Designing a minibinder against 3-dehydroquinate dehydratase

The surface we are looking at on 3-dehydroquinate dehydratase, an enzyme of the shikimate pathway, is made of a beta strand and the helices and loops around it. Hydrophobic, polar and charged side chains all lie within a small binder's reach.

Here is the target: MDITGRRIRVEIINGPNLQRIGRREPEIYGTRSMEDWLAEQRTAFSDSLEITYFQSNHEGALIDRLYTLDDEHVDAIILNAGAYSHTSLALADALRAITPPTLEVHISNIYAREEQRRHSLISEACVGVIAGFGLDSYRLALASIPTLLQQSK

And here is the starting minibinder, 69 residues long: MKRLVIEVVVDRRKGTAKATVWIEDERGEVLEYLEEFERPTVTHDQVLAMVEKHNKPEHVIIIMRRIIN

The predicted pose of the binder on its target:
Amino acid sequence: MDITGRRIRVEIINGPNLQRIGRREPEIYGTRSMEDWLAEQRTAFSDSLEITYFQSNHEGALIDRLYTLDDEHVDAIILNAGAYSHTSLALADALRAITPPTLEVHISNIYAREEQRRHSLISEACVGVIAGFGLDSYRLALASIPTLLQQSK
Amino acid sequence: MKRLVIEVVVDRRKGTAKATVWIEDERGEVLEYLEEFERPTVTHDQVLAMVEKHNKPEHVIIIMRRIIN
């Protein structure tokens, strides 16, 4: 919640193949869809965050959404870019071009020792990276938003 | 750009979690170790508290968890 009592606007953006959360690997994610999980988070953060969601498999659509959110002055972005984290200079450039801060998230730990740390092209355009907590990577990102917005001012 | 790194290693064989906090340069070389502790658990609130304690605007924040079975 900001000083005026308005909720902080945050959008979670999921890149390619992440529409399948809840349909695969039920031992890790259970049987709930991303939308069911988001409904729980909207309830849990209802006093402080307004949470919206976008998913696309298309690089250009992700870039277009980032610029739309920039035009709308969204307060923060939580991005799991899927494979584009490792391959898309265009997405990295878009993240550098917009004003809202972005937290990068991953369900799995993409950082093993040396090599996986070098595999995210977007991480230096983001204010942080949270990885290896499963769906809790998103929840930890949501929980950190008010603190990070205060520090980034 | 410097990185503030928080690593939580959950060791299920020992029943503990170890949190380590350090600063790296952009190449991944450790510049400074800040904290290390081992507890039965490390909660999300403890992780956020470590961010609040050590973060600066020039940092990229990295928070990661690894599980040892």
């Amino acid at each position: 919640m900001d000083i005026t009592g308005r909720r902080i606007r945050v959008e979670i953006i999921n890149g390619p193949n992440l529409q399948r959360i809840g349909r695969r690997e039920p031992e890790i994610y259970g049987t709930r869809s991303m939308e069911d999980w988001l409904a729980e988070q909207r309830t849990a953060f209802s006093d402080s965050l307004e949470i919206t969601y976008f998913q696309s498999n298309h690089e250009g659509a992700l870039i277009d959404r980032l610029y739309t959110l920039d035009d709308e002055h969204v307060d923060a972005i939580i991005l799991n870019a899927g494979a584009y984290s490792h391959t898309s200079l265009a997405l990295a450039d878009a993240l550098r071009a917009i004003t809202p801060p972005t937290l990068e998230v991953h369900i799995s730990n993409i950082y093993a020792r040396e090599e996986q740390r070098r595999h995210s092209l977007i991480s230096e355009a983001c204010v942080g990276v949270i990885a290896g907590f499963g769906l809790d990577s998103y929840r930890l990102a949501l929980a950190s938003i008010p603190t990070l917005l205060q520090q980034s001012k | 750009m410097k990185r503030l790194v928080i690593e939580v290693v959950v060791d299920r064989r020992k029943g503990t979690a170890k949190a380590t906090v350090w600063i790296e340069d952009e190449r991944g070389e450790v510049l400074e170790y800040l904290e290390e502790f081992e507890r039965p658990t490390v909660t999300h609130d403890q992780v956020l508290a470590m961010v609040e304690k050590h973060n600066k605007p020039e940092h990229v924040i990295i928070i990661m968890r690894r599980i040892i079975n």

Each trial makes one mutation in the best design so far, which we call the baseline. The structures and the outcomes alike come from computer predictions of the interface, and none has been measured.

Suppose someone claims that Arg65Trp, in the binder's fourth strand, makes a better binder than the baseline. Do you agree? You should disagree, since it is predicted to bind worse. A flexible, positively charged side chain gives way to a large, rigid aromatic one. Neither design can be placed reliably on the target, so we have no contacts to explain the difference, and Arg65 stays.

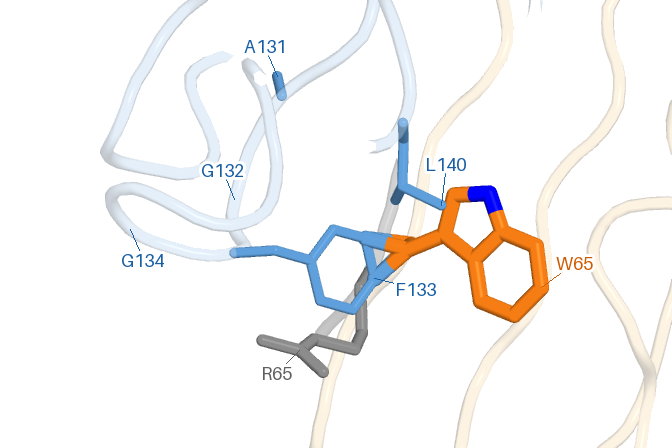
Arg65Trp is shown with the old side chain in gray, the new one in orange, and target residues Ala131, Gly132, Phe133, Gly134 and Leu140 in blue. These views use one predicted model apiece and draw its polar contacts as dashes; the discussion ignores those that don't recur across predictions.

Is a variant with a small residue there, Arg65Thr, predicted to bind more strongly? No, it appears to bind more weakly. Threonine is short, polar and branched near the backbone, a shape that generally suits strands. The binder's position remains uncertain, though, and removing the charge is apparently not enough.

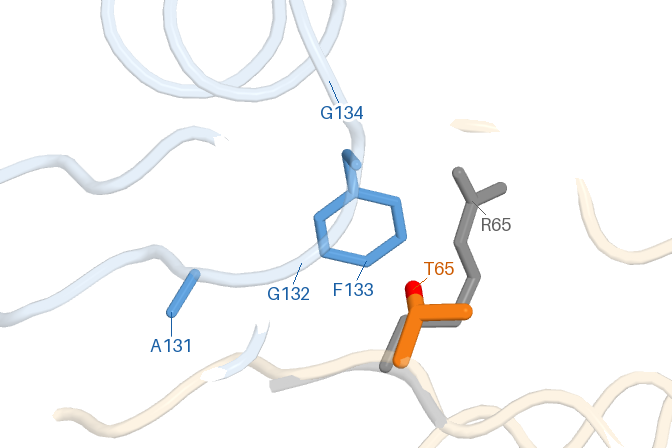
Arg65Thr is shown with target residues Ala131, Gly132, Phe133 and Gly134.

Will Arg65Phe let the binder engage the target more strongly? No, less strongly, according to the prediction. Phenylalanine offers a smaller ring than tryptophan and no hydrogen-bonding group. Again no dependable complex emerges, and we keep the starting design.

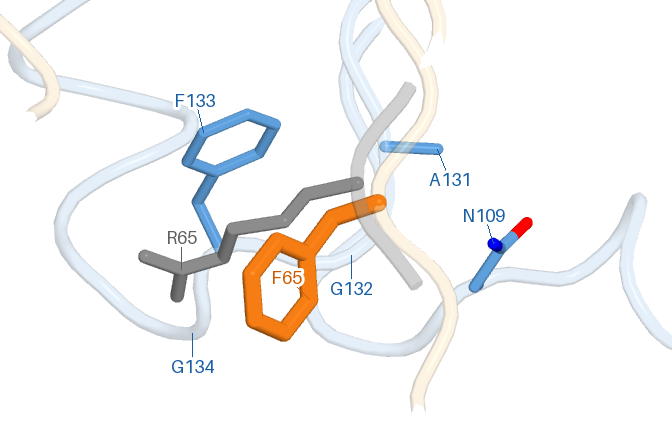
Arg65Phe is shown with target residues Asn109 and Ala131 through Gly134.

Now take the claim that Ile62Val, on the same strand, improves binding. Agree or disagree? Disagree; the two are predicted to be about equal. Valine is one carbon shorter but just as branched and still hydrophobic. This conservative mutation leaves the binder's placement unresolved and is not kept.

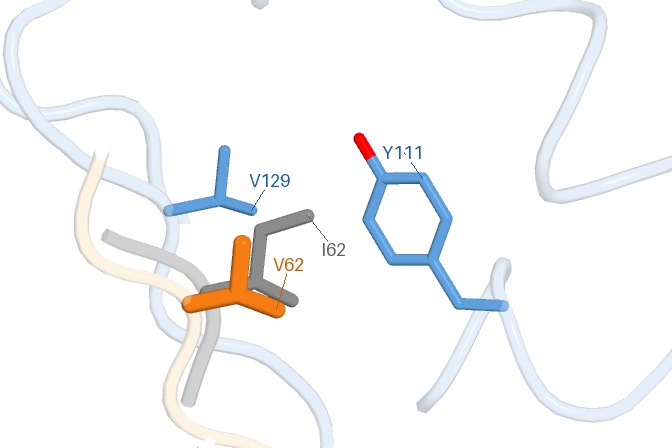
Ile62Val is shown with target residues Tyr111 and Val129.

Is Pro57Tyr, in a binder loop, predicted to strengthen binding? No, it appears to weaken it. Proline restricts the backbone, whereas tyrosine frees it and adds a bulky ring. The loop may benefit from that stiffness, but with no trustworthy arrangement for either complex, this is only a guess.

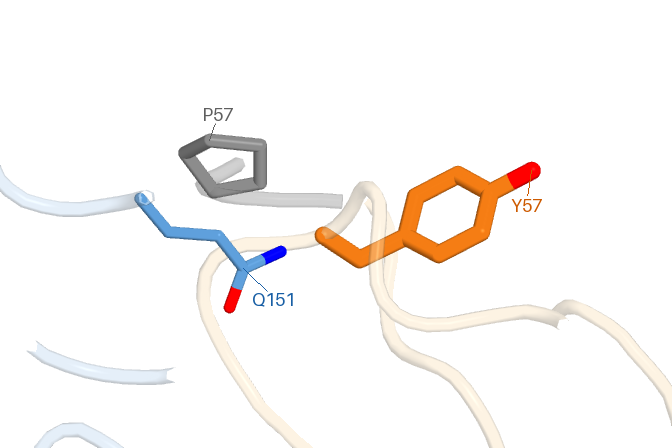
Pro57Tyr is shown near target Gln151, with the old binder laid onto the new pose.

Will His59Arg, also in that loop, give a stronger hold on the target? No, the computed hold is weaker. Arginine is longer than histidine and more consistently charged. We cannot tell what either one faces, so the result goes unexplained and His59 remains.

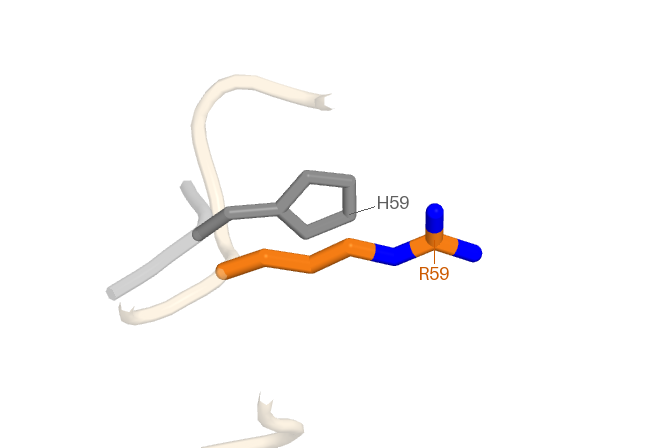
His59Arg is shown with no target residue close enough to be drawn.

Someone proposes that Met64Trp, back on the fourth strand, beats the baseline. Would you agree? The prediction disagrees: it binds worse. Methionine can bend to fit its surroundings, while tryptophan needs a broad space. Whether that matters here is unclear, because neither version settles convincingly on the target.

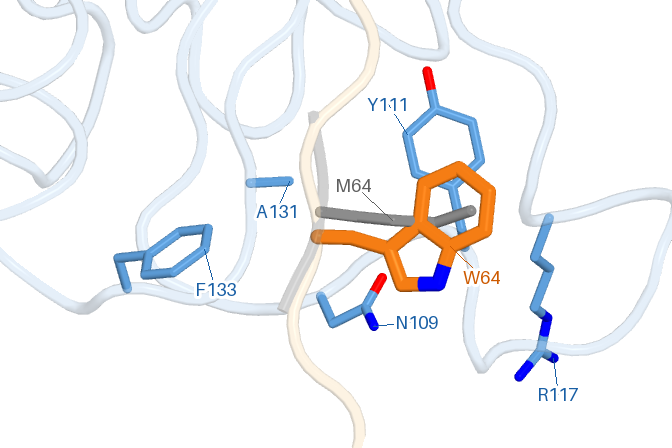
Met64Trp is shown with target residues Asn109, Tyr111, Arg117, Ala131 and Phe133.

Is the Arg65Gln variant predicted to bind more strongly? Yes, far more strongly, and it becomes the baseline. The arginine design has no reliable placement, but this one has a well-defined interface. The backbone of Gln65 hydrogen bonds to the target's Asn109 and pairs with the backbone of its Ala131. The glutamine side chain hydrogen bonds to the backbone of target Gly132, and the residue rests against both Gly132 and Phe133.

We can infer that this spot suits a slender, neutral side chain with a polar tip. Threonine is probably too short to make the same bond, the aromatic residues are bulky and lack the amide, and arginine is longer and charged.

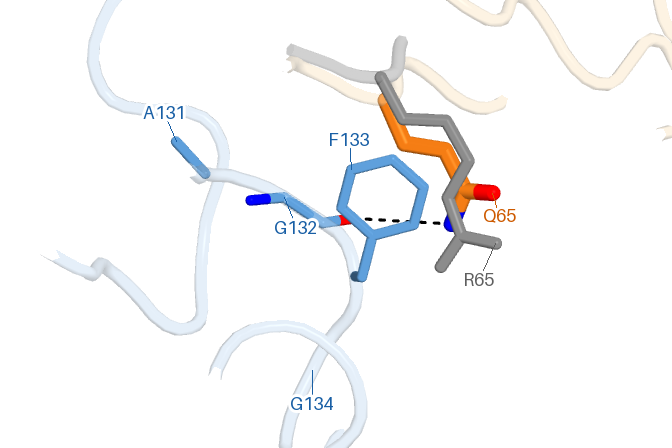
Arg65Gln is shown with target residues Ala131, Gly132, Phe133 and Gly134.

Will Arg3His, in the binder's first strand, let it engage more strongly? No, the modelled binding is about as strong. Arg3 has no consistent partner on the target, while His3 forms a hydrogen bond to target Glu124. A polar bond at a surface often does little more than replace bonds to water, which may be why this one brings no clear gain. The baseline is unchanged.

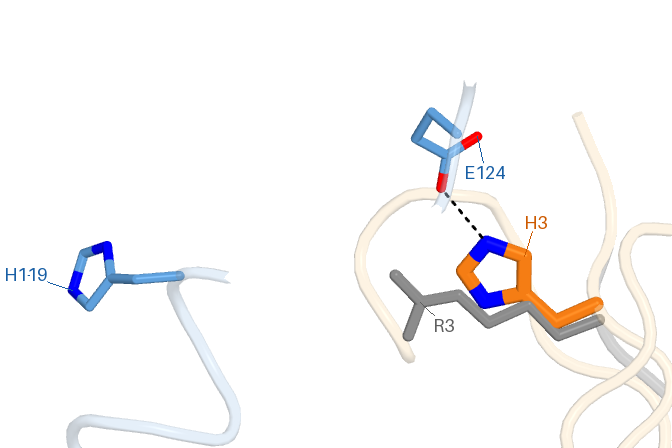
Arg3His is shown with target residues His119 and Glu124.

Consider the claim that Val60Phe, in the fourth strand, makes a better binder. Agree or disagree? Agree, it is predicted to bind better. Valine only grazes the target's Cys126, Val127 and Gly128. Phenylalanine lies firmly against them and also reaches target Ser123 and Val129. A glycine has no side chain, so it plausibly leaves a shallow patch that a flat ring can cover. Phe60 joins Gln65 in the baseline.

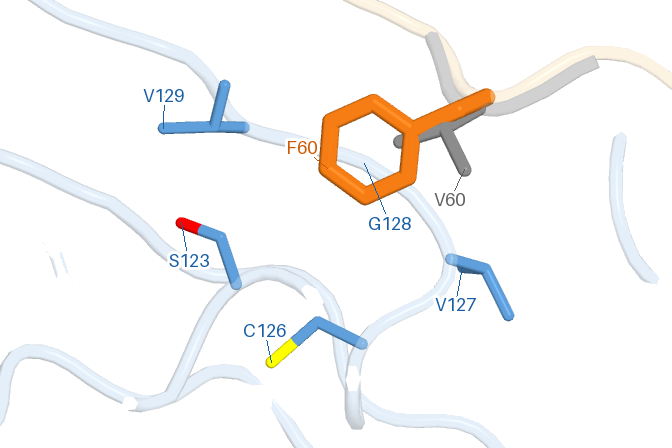
Val60Phe is shown with target residues Ser123 and Cys126 through Val129.

Is Phe60Ile predicted to bind more strongly than this baseline? No, it appears to bind more weakly. The ring's close packing gives way to glancing contacts with target Ser123, Glu124, Cys126, Val127 and Gly128, and position 60 no longer reaches target Val129. Isoleucine is thoroughly hydrophobic, so size and shape seem to matter here as well. We keep phenylalanine.

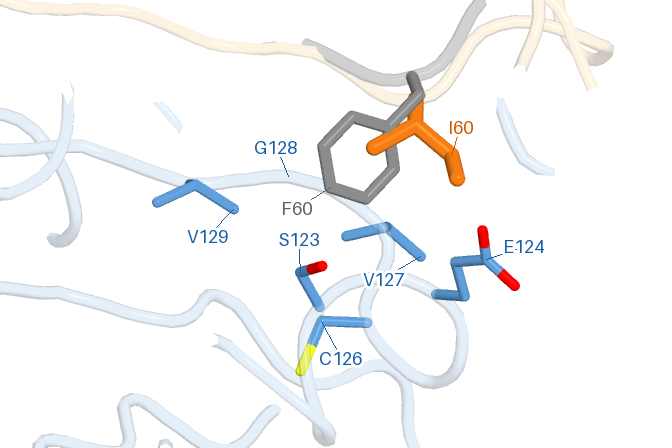
Phe60Ile is shown with target residues Ser123, Glu124 and Cys126 through Val129.

Will Arg66His, farther along the fourth strand, tighten the binder's grip? No, the predicted grip is much the same. Arginine only brushes target Asn109, and histidine brushes both Asn109 and Ala112, so neither seems to contribute much. Elsewhere, the binder's Ile62 loses its packing against target Val129 without an evident net cost. Arg66 stays.

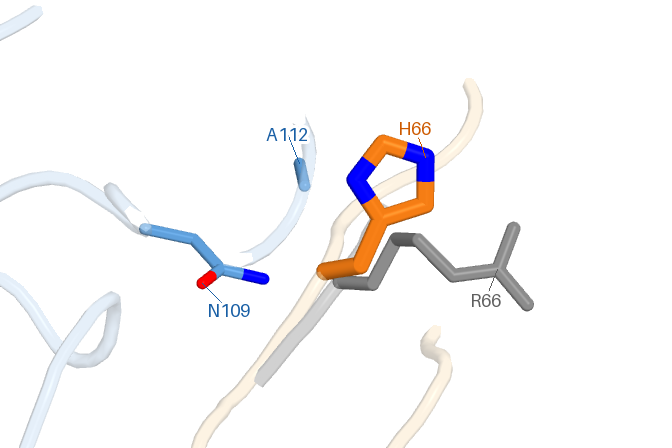
Arg66His is shown with target residues Asn109 and Ala112.

Suppose the claim is that Phe60Asp improves on the baseline. Do you accept it? You should not, because it is predicted to bind far worse. Of the patch that phenylalanine covers, aspartate keeps only target Val127. The changes also spread: binder Val47 comes away from target Leu140, and binder Ile62 from target Val129, although binder His44 gains contact with target Phe133. A short, charged side chain is costly to strip of water, and it probably both uncovers the patch and shifts the binder. Phe60 remains.

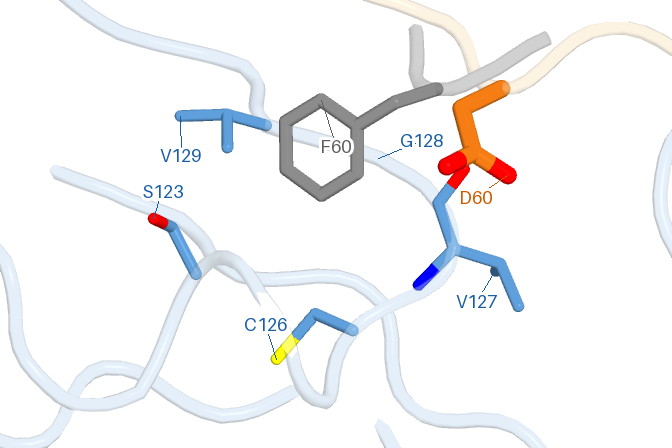
Phe60Asp is shown with target residues Ser123 and Cys126 through Val129.

Is the Met64Leu variant predicted to bind more strongly? No, it appears comparable. Methionine rests against target Tyr111, and leucine keeps that contact while adding target Ala131. Either medium-sized hydrophobic residue seems adequate beside the tyrosine ring, and the baseline retains methionine.

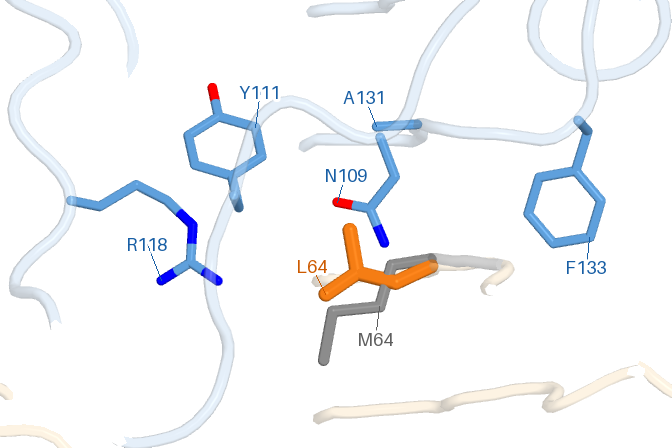
Met64Leu is shown with target residues Asn109, Tyr111, Arg118, Ala131 and Phe133.

Will Val51Leu, in the binder's helix, let it engage the target more strongly? Yes, the predicted binding is stronger, and Leu51 is carried forward. Valine lightly touches target Gln151, whereas leucine lightly touches target Ser144 and Leu148. The longer side chain may fill the space between the binder's helix and the target's a little better. Still, these contacts are faint, and binder Ile62 loses its packing on target Val129, so the contacts do not really account for the gain.

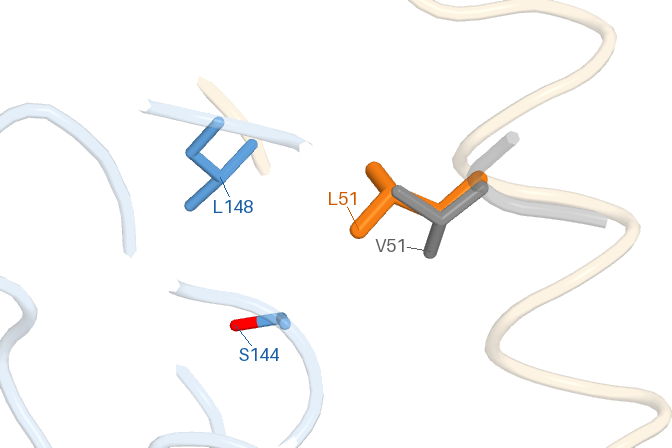
Val51Leu is shown with target residues Ser144 and Leu148.

Now that the baseline carries Phe60 and Leu51, someone claims that Arg3His improves it. Agree or disagree? Disagree; the computed binding is again about equal. This time neither arginine nor histidine holds a steady contact with the target. The earlier bond to target Glu124 does not return, which suggests it is incidental, and Arg3 stays.

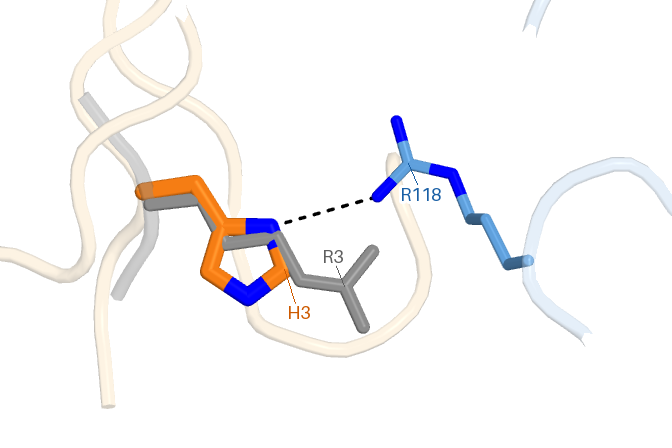
Arg3His is shown with target residue Arg118.

Is Glu52Lys, which reverses a charge on the binder's helix, predicted to bind more strongly? No, it appears comparable. Both side chains lie against target Thr147. Threonine is uncharged, so the contact probably relies on the carbon stem that glutamate and lysine share more than on the charge at the tip. Glu52 is retained.

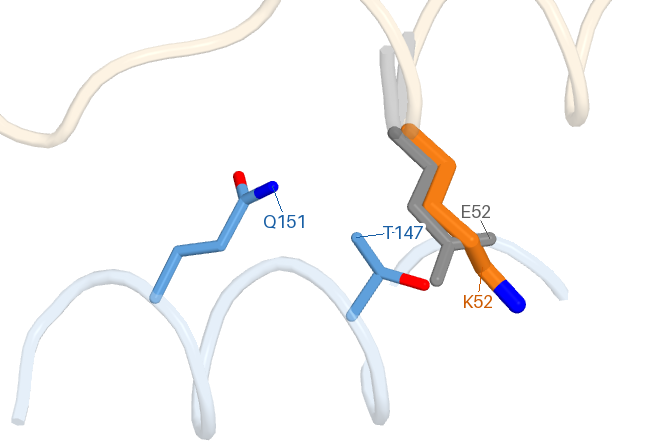
Glu52Lys is shown with target residues Thr147 and Gln151.

The best design overall therefore carries Arg65Gln, Val60Phe and Val51Leu, and it is predicted to bind far better than the start, with a confidently modelled interface.

Here is its sequence: MKRLVIEVVVDRRKGTAKATVWIEDERGEVLEYLEEFERPTVTHDQVLAMLEKHNKPEHFIIIMQRIIN

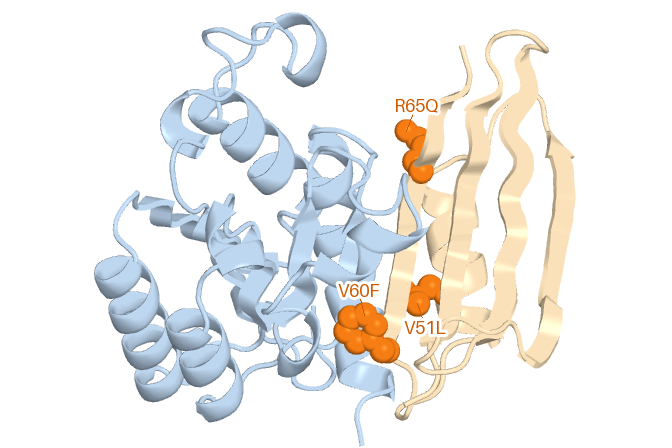
The whole final complex is shown with the target in pale blue, the binder in pale orange, and the side chains that differ from the start as orange spheres.

So what does this target want from a binder? The predictions favor a strand that pairs with the target's own. Binder Ile61, Ile63 and Gln65 make backbone hydrogen bonds along target Val127, Val129 and Ala131. Hydrophobic side chains flank that seam: binder Ile61 meets target Leu148, binder Ile63 meets target Ile130 and Phe133, and binder Ile62 and Met64 meet target Tyr111.

Alongside the strand, the binder's helix covers a target helix. Its His44, Val47 and Leu48 gather around target Leu140, and His44 also hydrogen bonds to target Asp136. Binder Asn55 adds a hydrogen bond to target Gln151, and binder Glu24 a salt bridge with target Arg117. None of these five binder residues is varied here, so their individual worth is unknown.

Among the side chains compared, the predictions favor glutamine at binder position 65, where its amide can reach the target's backbone, phenylalanine at 60, and leucine over valine at 51. Methionine and leucine serve about equally at 64, and the mutations at 3, 52 and 66 make little difference. The predictions argue against arginine, threonine or the aromatic residues tried at 65, against smaller branched residues at 60, and especially against aspartate in place of that ring.